The starting design was a 66-residue minibinder modelled against an ACT domain-containing protein from Rhodobacterales. It lay along the edge of a target strand and reached across a neighbouring helix. Structures and changes in binding here are all computed, not measured.

Target: MRDNVAELDNHEWANASRVPVAQILDSRAAFPSQQLSFDILLESDEPWHGLELCAQLTRKGLLVRNIVYRDPGRILLQFQDDRSIAPQELADLFDSSSQVCVSRWTTVLGGTA

Starting design: MKRFELHFRSPAIARFSDGRELPITIEWFKDVKTGKIEKVEFKGASEDEIRRAKNIRIPSNPEYFQ

The two are predicted to dock like this:
């Protein structure tokens, strides 16, 4: 049993370069009646990599809410969580997109974002 | 005898419909019987403020708040 409280940077959530599987699992468990969504900052050299990712997410049945092309090489992606999809499947999908790097992942509770 | 044990604290931001943002802390509790995170408490905001927030944003990396 773990007796001490870890800060976020010492917790398994603190891998900002990958999909935070543990955080997603914890969030789903802690907020079972709420719709979760994700705001993700991606880094990529080419804008069509964001479109390819959106197509892959849609193919898995995930609802992409928004995609915004920011400064060169930065893409803001927003999609709705689907509790029937294991967070590892999300990790596998993003990891298979070798041309895109997740630089920031935010889990959003409630509202439209 | 506690049913839930404080496991983890994370920073978060409560965002309101008027555009105001309120930095808060989420305390994550583990159910001692199942070992799963099943309960949270919000610190730095009243229950009314949490209920009225448009959304709560929970980053995976604390550097996002620096």

The binder's fourth strand paired with the target through backbone hydrogen bonds, running from binder K54, I56 and I58 to target G111, L109 and T107, and continuing from loop residue S60 to target W105. Binder R57 made a salt bridge with target D39. Beside this seam, binder W28 lay against target W13, D26, S27, A30 and F31, while binder V40 and F42 also met F31. Binder F8 rested on target L8, H11 and W13. This design served as the first lead.

The first design combined H7M, F8H and W28Q, and its predicted grip on the target was far looser than before. It could not be placed reliably. Binder H7 had only grazed the target, but F8 and W28 had supplied broad aromatic surfaces, and making both more polar probably cost too much hydrophobic contact.

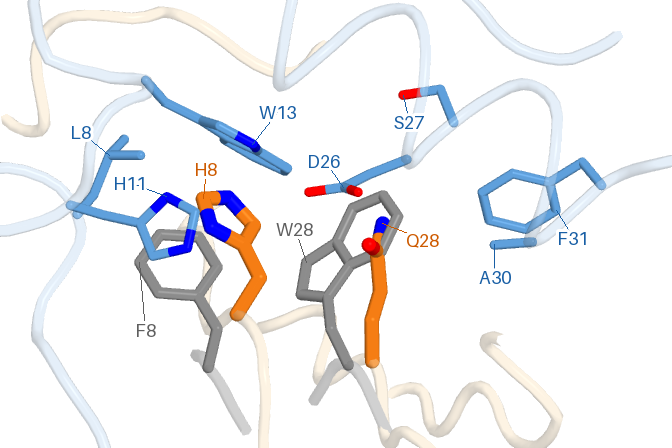
W28Q and F8H overlaid on the earlier pose near target L8, H11, W13 and F31, with old side chains gray, new ones orange and target residues blue. These views use one predicted model apiece and draw its polar contacts as dashes; the text follows the consensus of the predictions, so the two can differ.

With E38D and F42Y, the binder was predicted to grip the target about the same. In its third strand, position 38 lost a faint contact with target A29, and the tyrosine at 42 only brushed target F31 and L109. Keeping an aromatic ring may have been enough, but neither swap was carried forward.

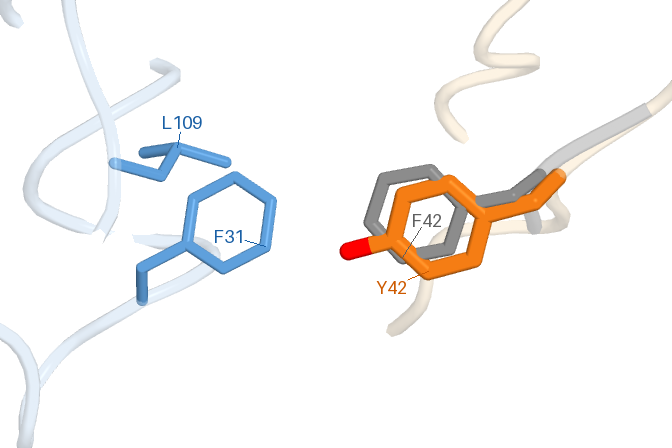
F42Y beside target F31 and L109, with the old binder overlaid on the new pose.

Compared with the current lead, the binder carrying H7V, I37V and Y64L showed a large predicted loss of affinity. No dependable pose emerged. Binder I37 had rested against target D26, while H7 and Y64 had merely skimmed target H11 and A16. Such modest contacts do not explain so large a drop.

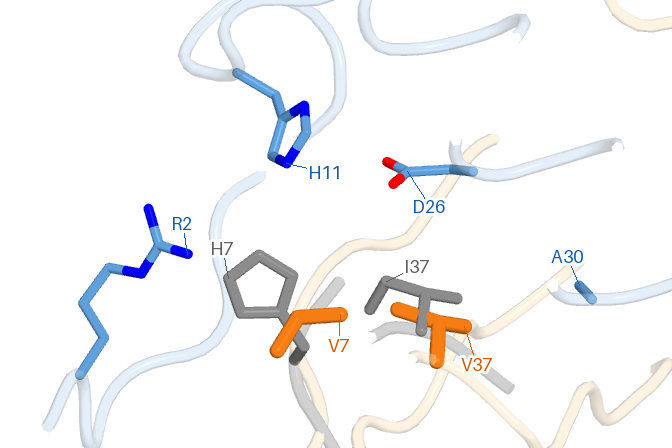
I37V and H7V overlaid on the earlier pose near target H11, D26 and A30.

Against the current lead, I37A with R57N was expected to bind worse. The alanine kept only a light touch on the target helix. Asparagine at binder 57, short and neutral, still met target T106 but lost V108 and the salt bridge to D39. A new hydrogen bond from binder H7 to target H11 apparently did not make up the difference.

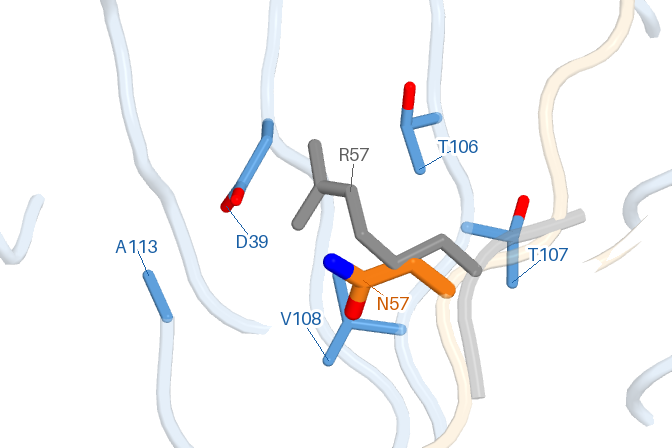
R57N among target D39, T106 and V108.

The F42Q and R57K variant's modelled grip was much looser than the lead's. Glutamine gave up the contact that binder F42 had made with target F31. Lysine kept the positive charge and still met target V108, but lost T106 and the D39 salt bridge. Arginine's longer reach and broad charged tip may matter here, although the lost ring could also account for the result.

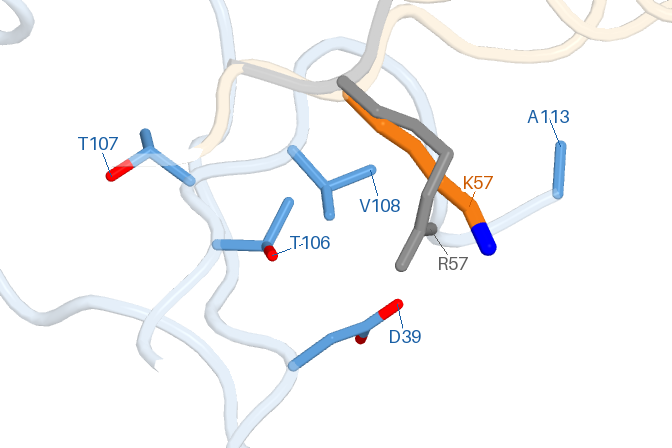
R57K near target D39, T106 and V108.

With E5Q and I56L, the computed grip stayed about the same, and so the lead stood. Binder position 5 had no lasting contact either way. Leucine at 56 preserved both the backbone hydrogen bond and the side-chain contact with target L109, suggesting that either hydrophobic shape suited this spot.

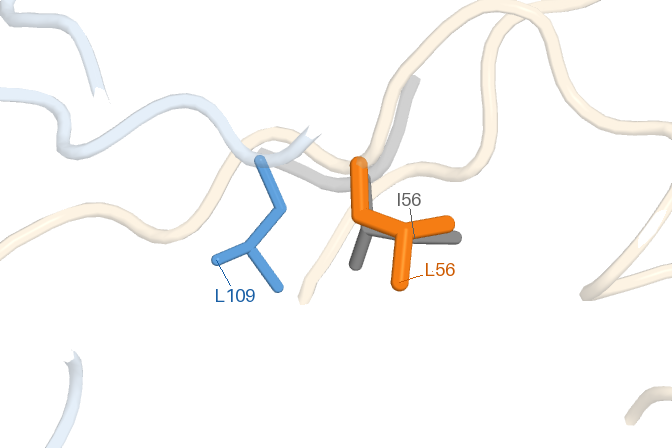
I56L next to target L109.

The binder carrying I37A, S60N and P62R showed a predicted loss of affinity relative to the lead. The pose moved, and the alanine still met target D26. Binder N60 kept its backbone bond to target W105, but traded the serine's side-chain bond to that residue for one to the backbone of target S17. Binder R62 newly reached target L8 and W13. These added contacts did not amount to a better fit, and no single swap can be blamed.

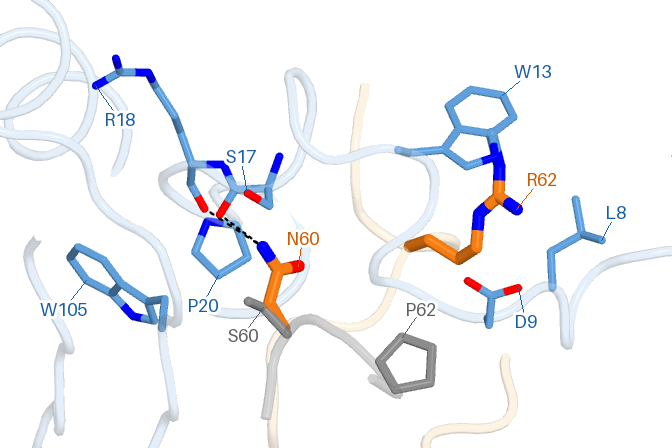
S60N and P62R near target L8, W13, S17, P20 and W105.

V40I with P62F was predicted to bind far worse than the current lead, and its placement was uncertain. Binder V40 had sat against target F31, whereas P62 had made no regular contact. A larger residue at 40 may have crowded F31, or replacing the rigid proline may have unsettled the loop.

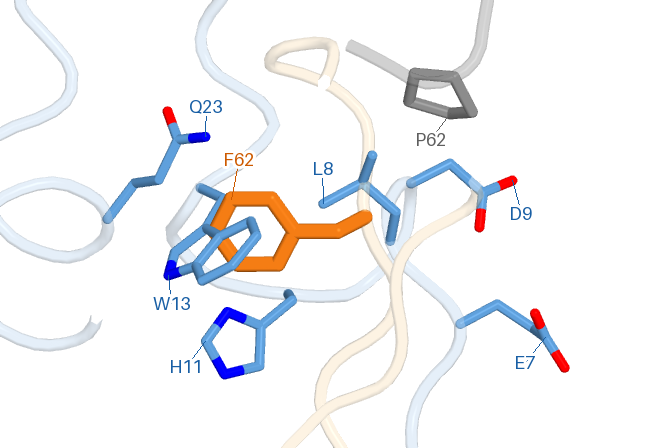
P62F overlaid on the earlier pose near target L8, H11, W13 and Q23.

The K30Q and S60L variant's predicted grip was looser than the lead's. Binder position 30 stayed off the interface. Leucine at 60 retained the contact with target P20 and the backbone bond to W105, but had no hydroxyl for the serine's second bond. The binder shifted, bringing its I58 against target T107 and its Y64 against A22 and Q23. As with asparagine, a bigger side chain at 60 may have fitted awkwardly.

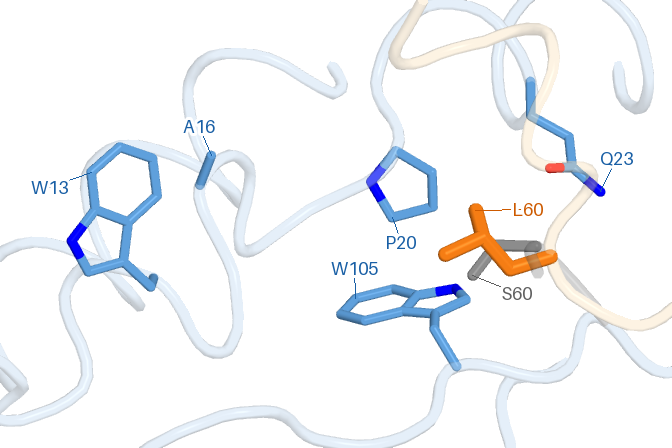
S60L near target P20, Q23 and W105.

With S10K, V40A and F42H, the binder was expected to grip the target worse. Its new lysine reached target Q23 and the alanine still met target F31, but the histidine only grazed that ring. Smaller, less hydrophobic partners probably covered F31 less well.

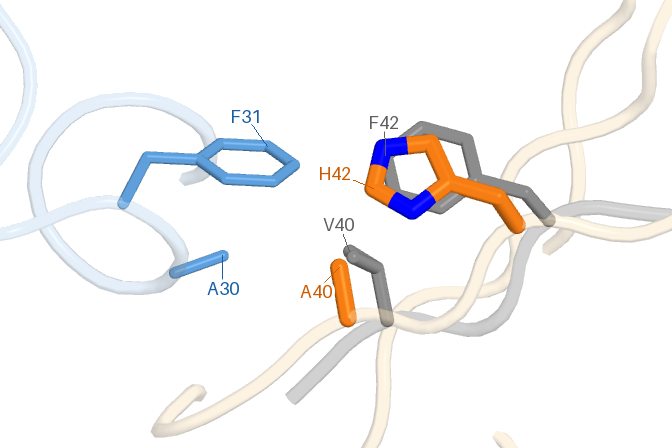
V40A and F42H beside target A30 and F31.

Compared with the current lead, the binder carrying I58L and Y64H lost predicted affinity. In a shifted pose, the leucine kept the backbone bond to target T107 and lay against both T107 and L109. The histidine brushed target Q23 where the tyrosine had brushed A16. The contacts offer no clear explanation, although isoleucine generally favours strand geometry more than leucine does.

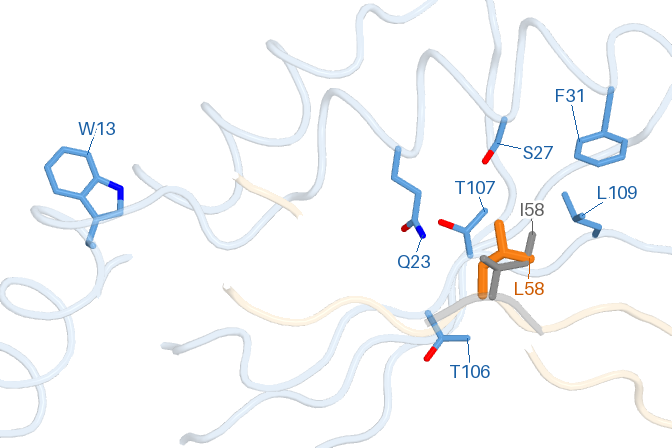
I58L among target F31, T107 and L109.

I37Y with I58S was computed to bind far worse than the lead, with no trustworthy pose. Serine removed the hydrophobic bulk that binder I58 had laid against target L109, while tyrosine put a large ring where binder I37 had met target D26. Either could have disrupted the fit.

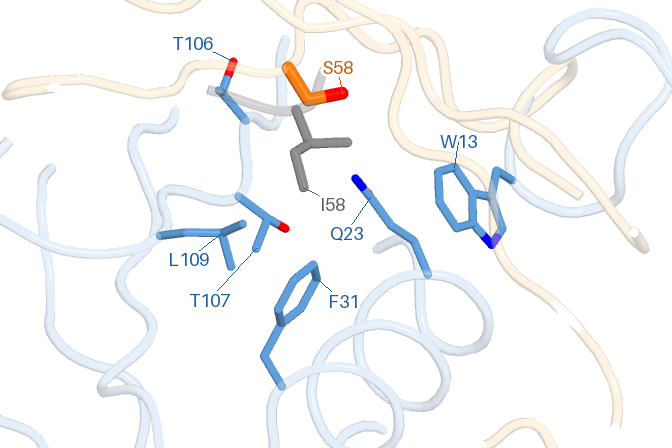
I58S overlaid on the earlier pose near target F31, T107 and L109.

The I58E and Y64L variant's predicted grip was also far looser, and its position on the target was unresolved. Glutamate brought a charge to a binder site that had faced target L109, a poor chemical match. However, Y64L had appeared in an earlier large loss too, so it may have contributed.

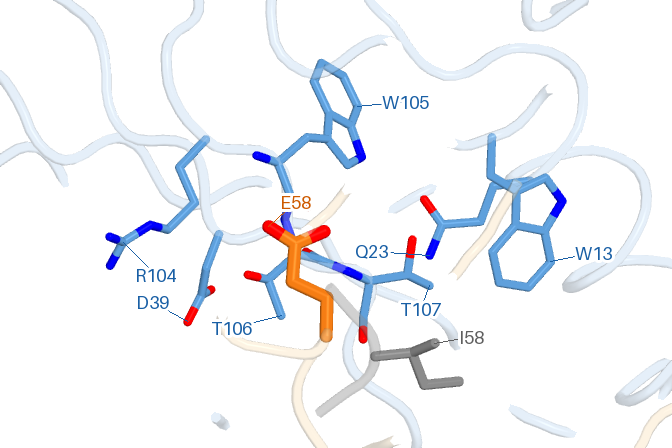
I58E overlaid on the earlier pose near target Q23, W105 and T107.

With W28T and P59I, the binder was predicted to grip the target far worse. Of the broad patch that the tryptophan had covered, threonine only skimmed target A30. The pose changed, and new hydrogen bonds joined the backbone at binder I59 to target Q23 and binder H7 to target D26. These apparently could not replace the large ring, whose removal had now twice accompanied a steep drop.

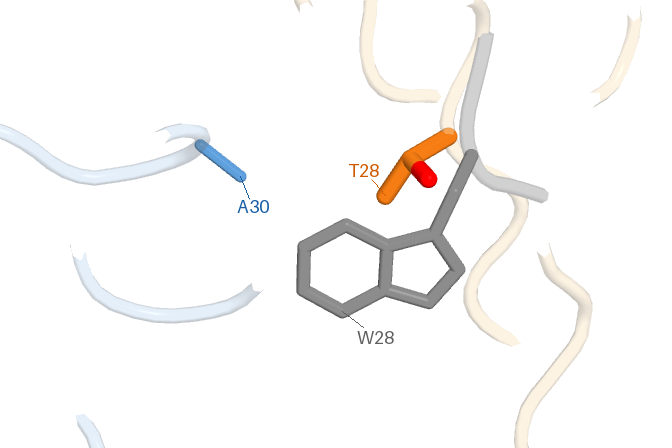
W28T beside target A30, with the old binder overlaid on the new pose.

Compared with the current lead, the binder carrying N55Q, S60A and F65L showed a predicted gain in affinity. It became the new lead. The longer Q55 kept target V108 and reached G111, while L65 lightly touched target A22. Binder A60 gave up the serine's side-chain bond but nestled against target P20 and W105, with its backbone bond intact.

The pose shifted, setting binder I58 against target T107 and binder Y64 against A22 and Q23. The S60L design had gained those same contacts, so they cannot be the whole explanation. A small residue at 60 may have let the loop settle more comfortably, but the credit belongs to the three swaps together.

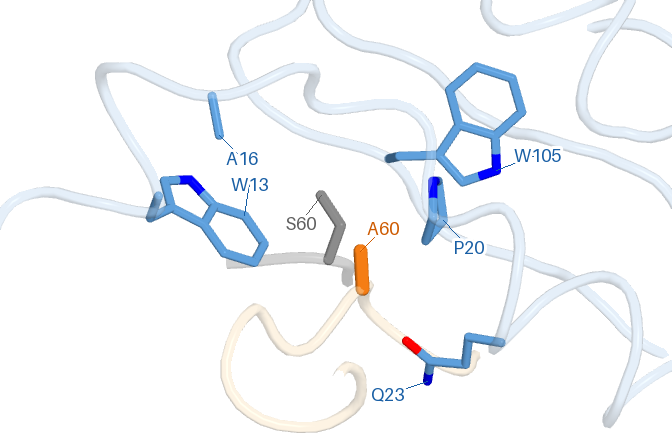
S60A near target P20, Q23 and W105.

Against this new lead, V40F, K54Y and Y64K together were expected to bind far worse. No reliable pose was found. Binder Y64 had by now been lying along target A22, Q23 and D26 and hydrogen bonding to D26, a role lysine would struggle to copy. Phenylalanine at binder 40 may also have crowded target F31. The replaced K54 had bonded to target G111 only through its backbone.

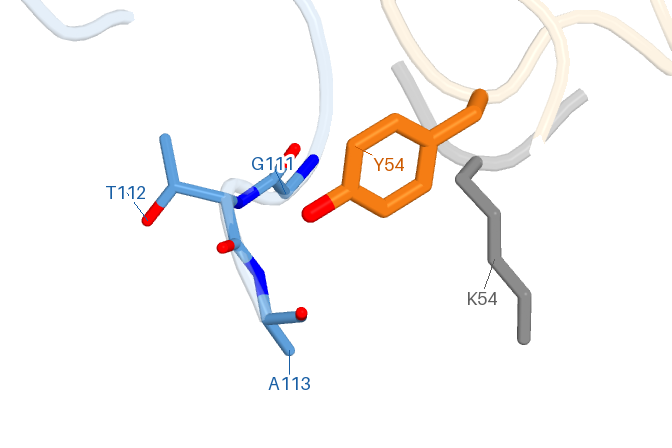
K54Y beside target G111, T112 and A113.

The I37V and K54E variant's predicted grip was tighter than the lead's, and it took over. Binder V37 still met target D26, and E54 kept the backbone bond to target G111, so the contacts do not explain the gain. The charge reversal may have helped at longer range. Evidently the valine, once part of a much poorer design, was acceptable in this setting.

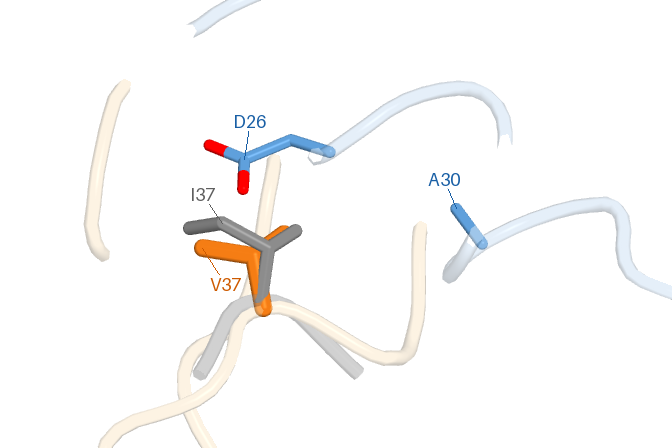
I37V next to target D26 and A30.

With S10T and E54K, the binder was predicted to grip the target worse. Binder position 10 lost a faint touch on target Q23, while the restored lysine kept the backbone bond to G111. The pose moved, returning binder W28 to target A30 and F31. The result fits a preference for glutamate at 54, though S10T prevents a clean test.

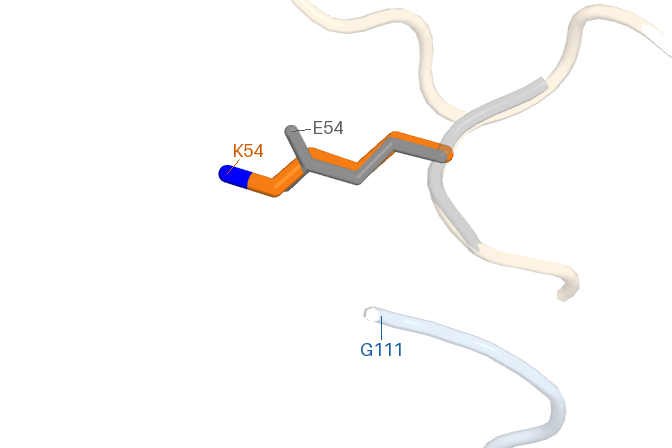
E54K beside target G111.

The best design overall therefore carried I37V, K54E, N55Q, S60A and F65L. It was predicted to bind far better than the start, with a confidently modelled interface.

Final design: MKRFELHFRSPAIARFSDGRELPITIEWFKDVKTGKVEKVEFKGASEDEIRRAEQIRIPANPEYLQ

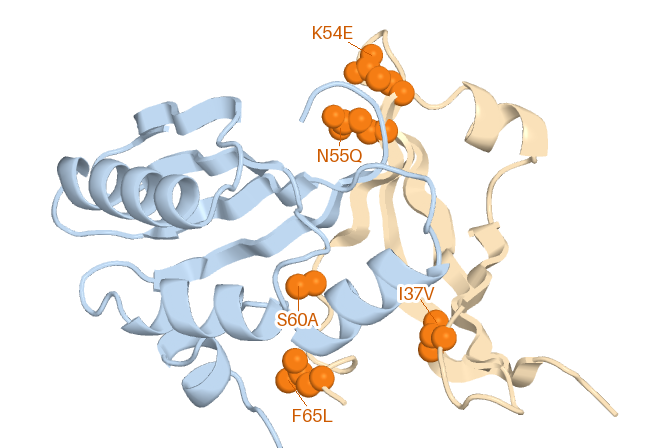
The whole final complex, with the target pale blue, the binder pale orange and side chains that differ from the start as orange spheres.

For this target, the predictions favour a binder that pairs its backbone with target W105, T107, L109 and G111. Along that seam, they favour isoleucine or leucine at binder 56 and isoleucine at 58, both facing target L109, with arginine at 57 to reach target D39. Binder 60 appears to need a small residue beside target P20 and W105. Glutamate at 54 and glutamine at 55 belong to the best combination, though neither was tested alone.

Across the target helix, the predictions favour tryptophan at binder 28 against Q23, D26 and S27, a compact hydrophobic residue at 37 against D26, and tyrosine at 64 to lie along the helix and bond to D26. Target F31 seems best served by valine at binder 40 and phenylalanine or tyrosine at 42. Since the swaps always came in groups, the cautions are inferences: avoid polar or charged residues at binder 58, extra bulk at 40 or 60, and replacing W28, R57 or Y64.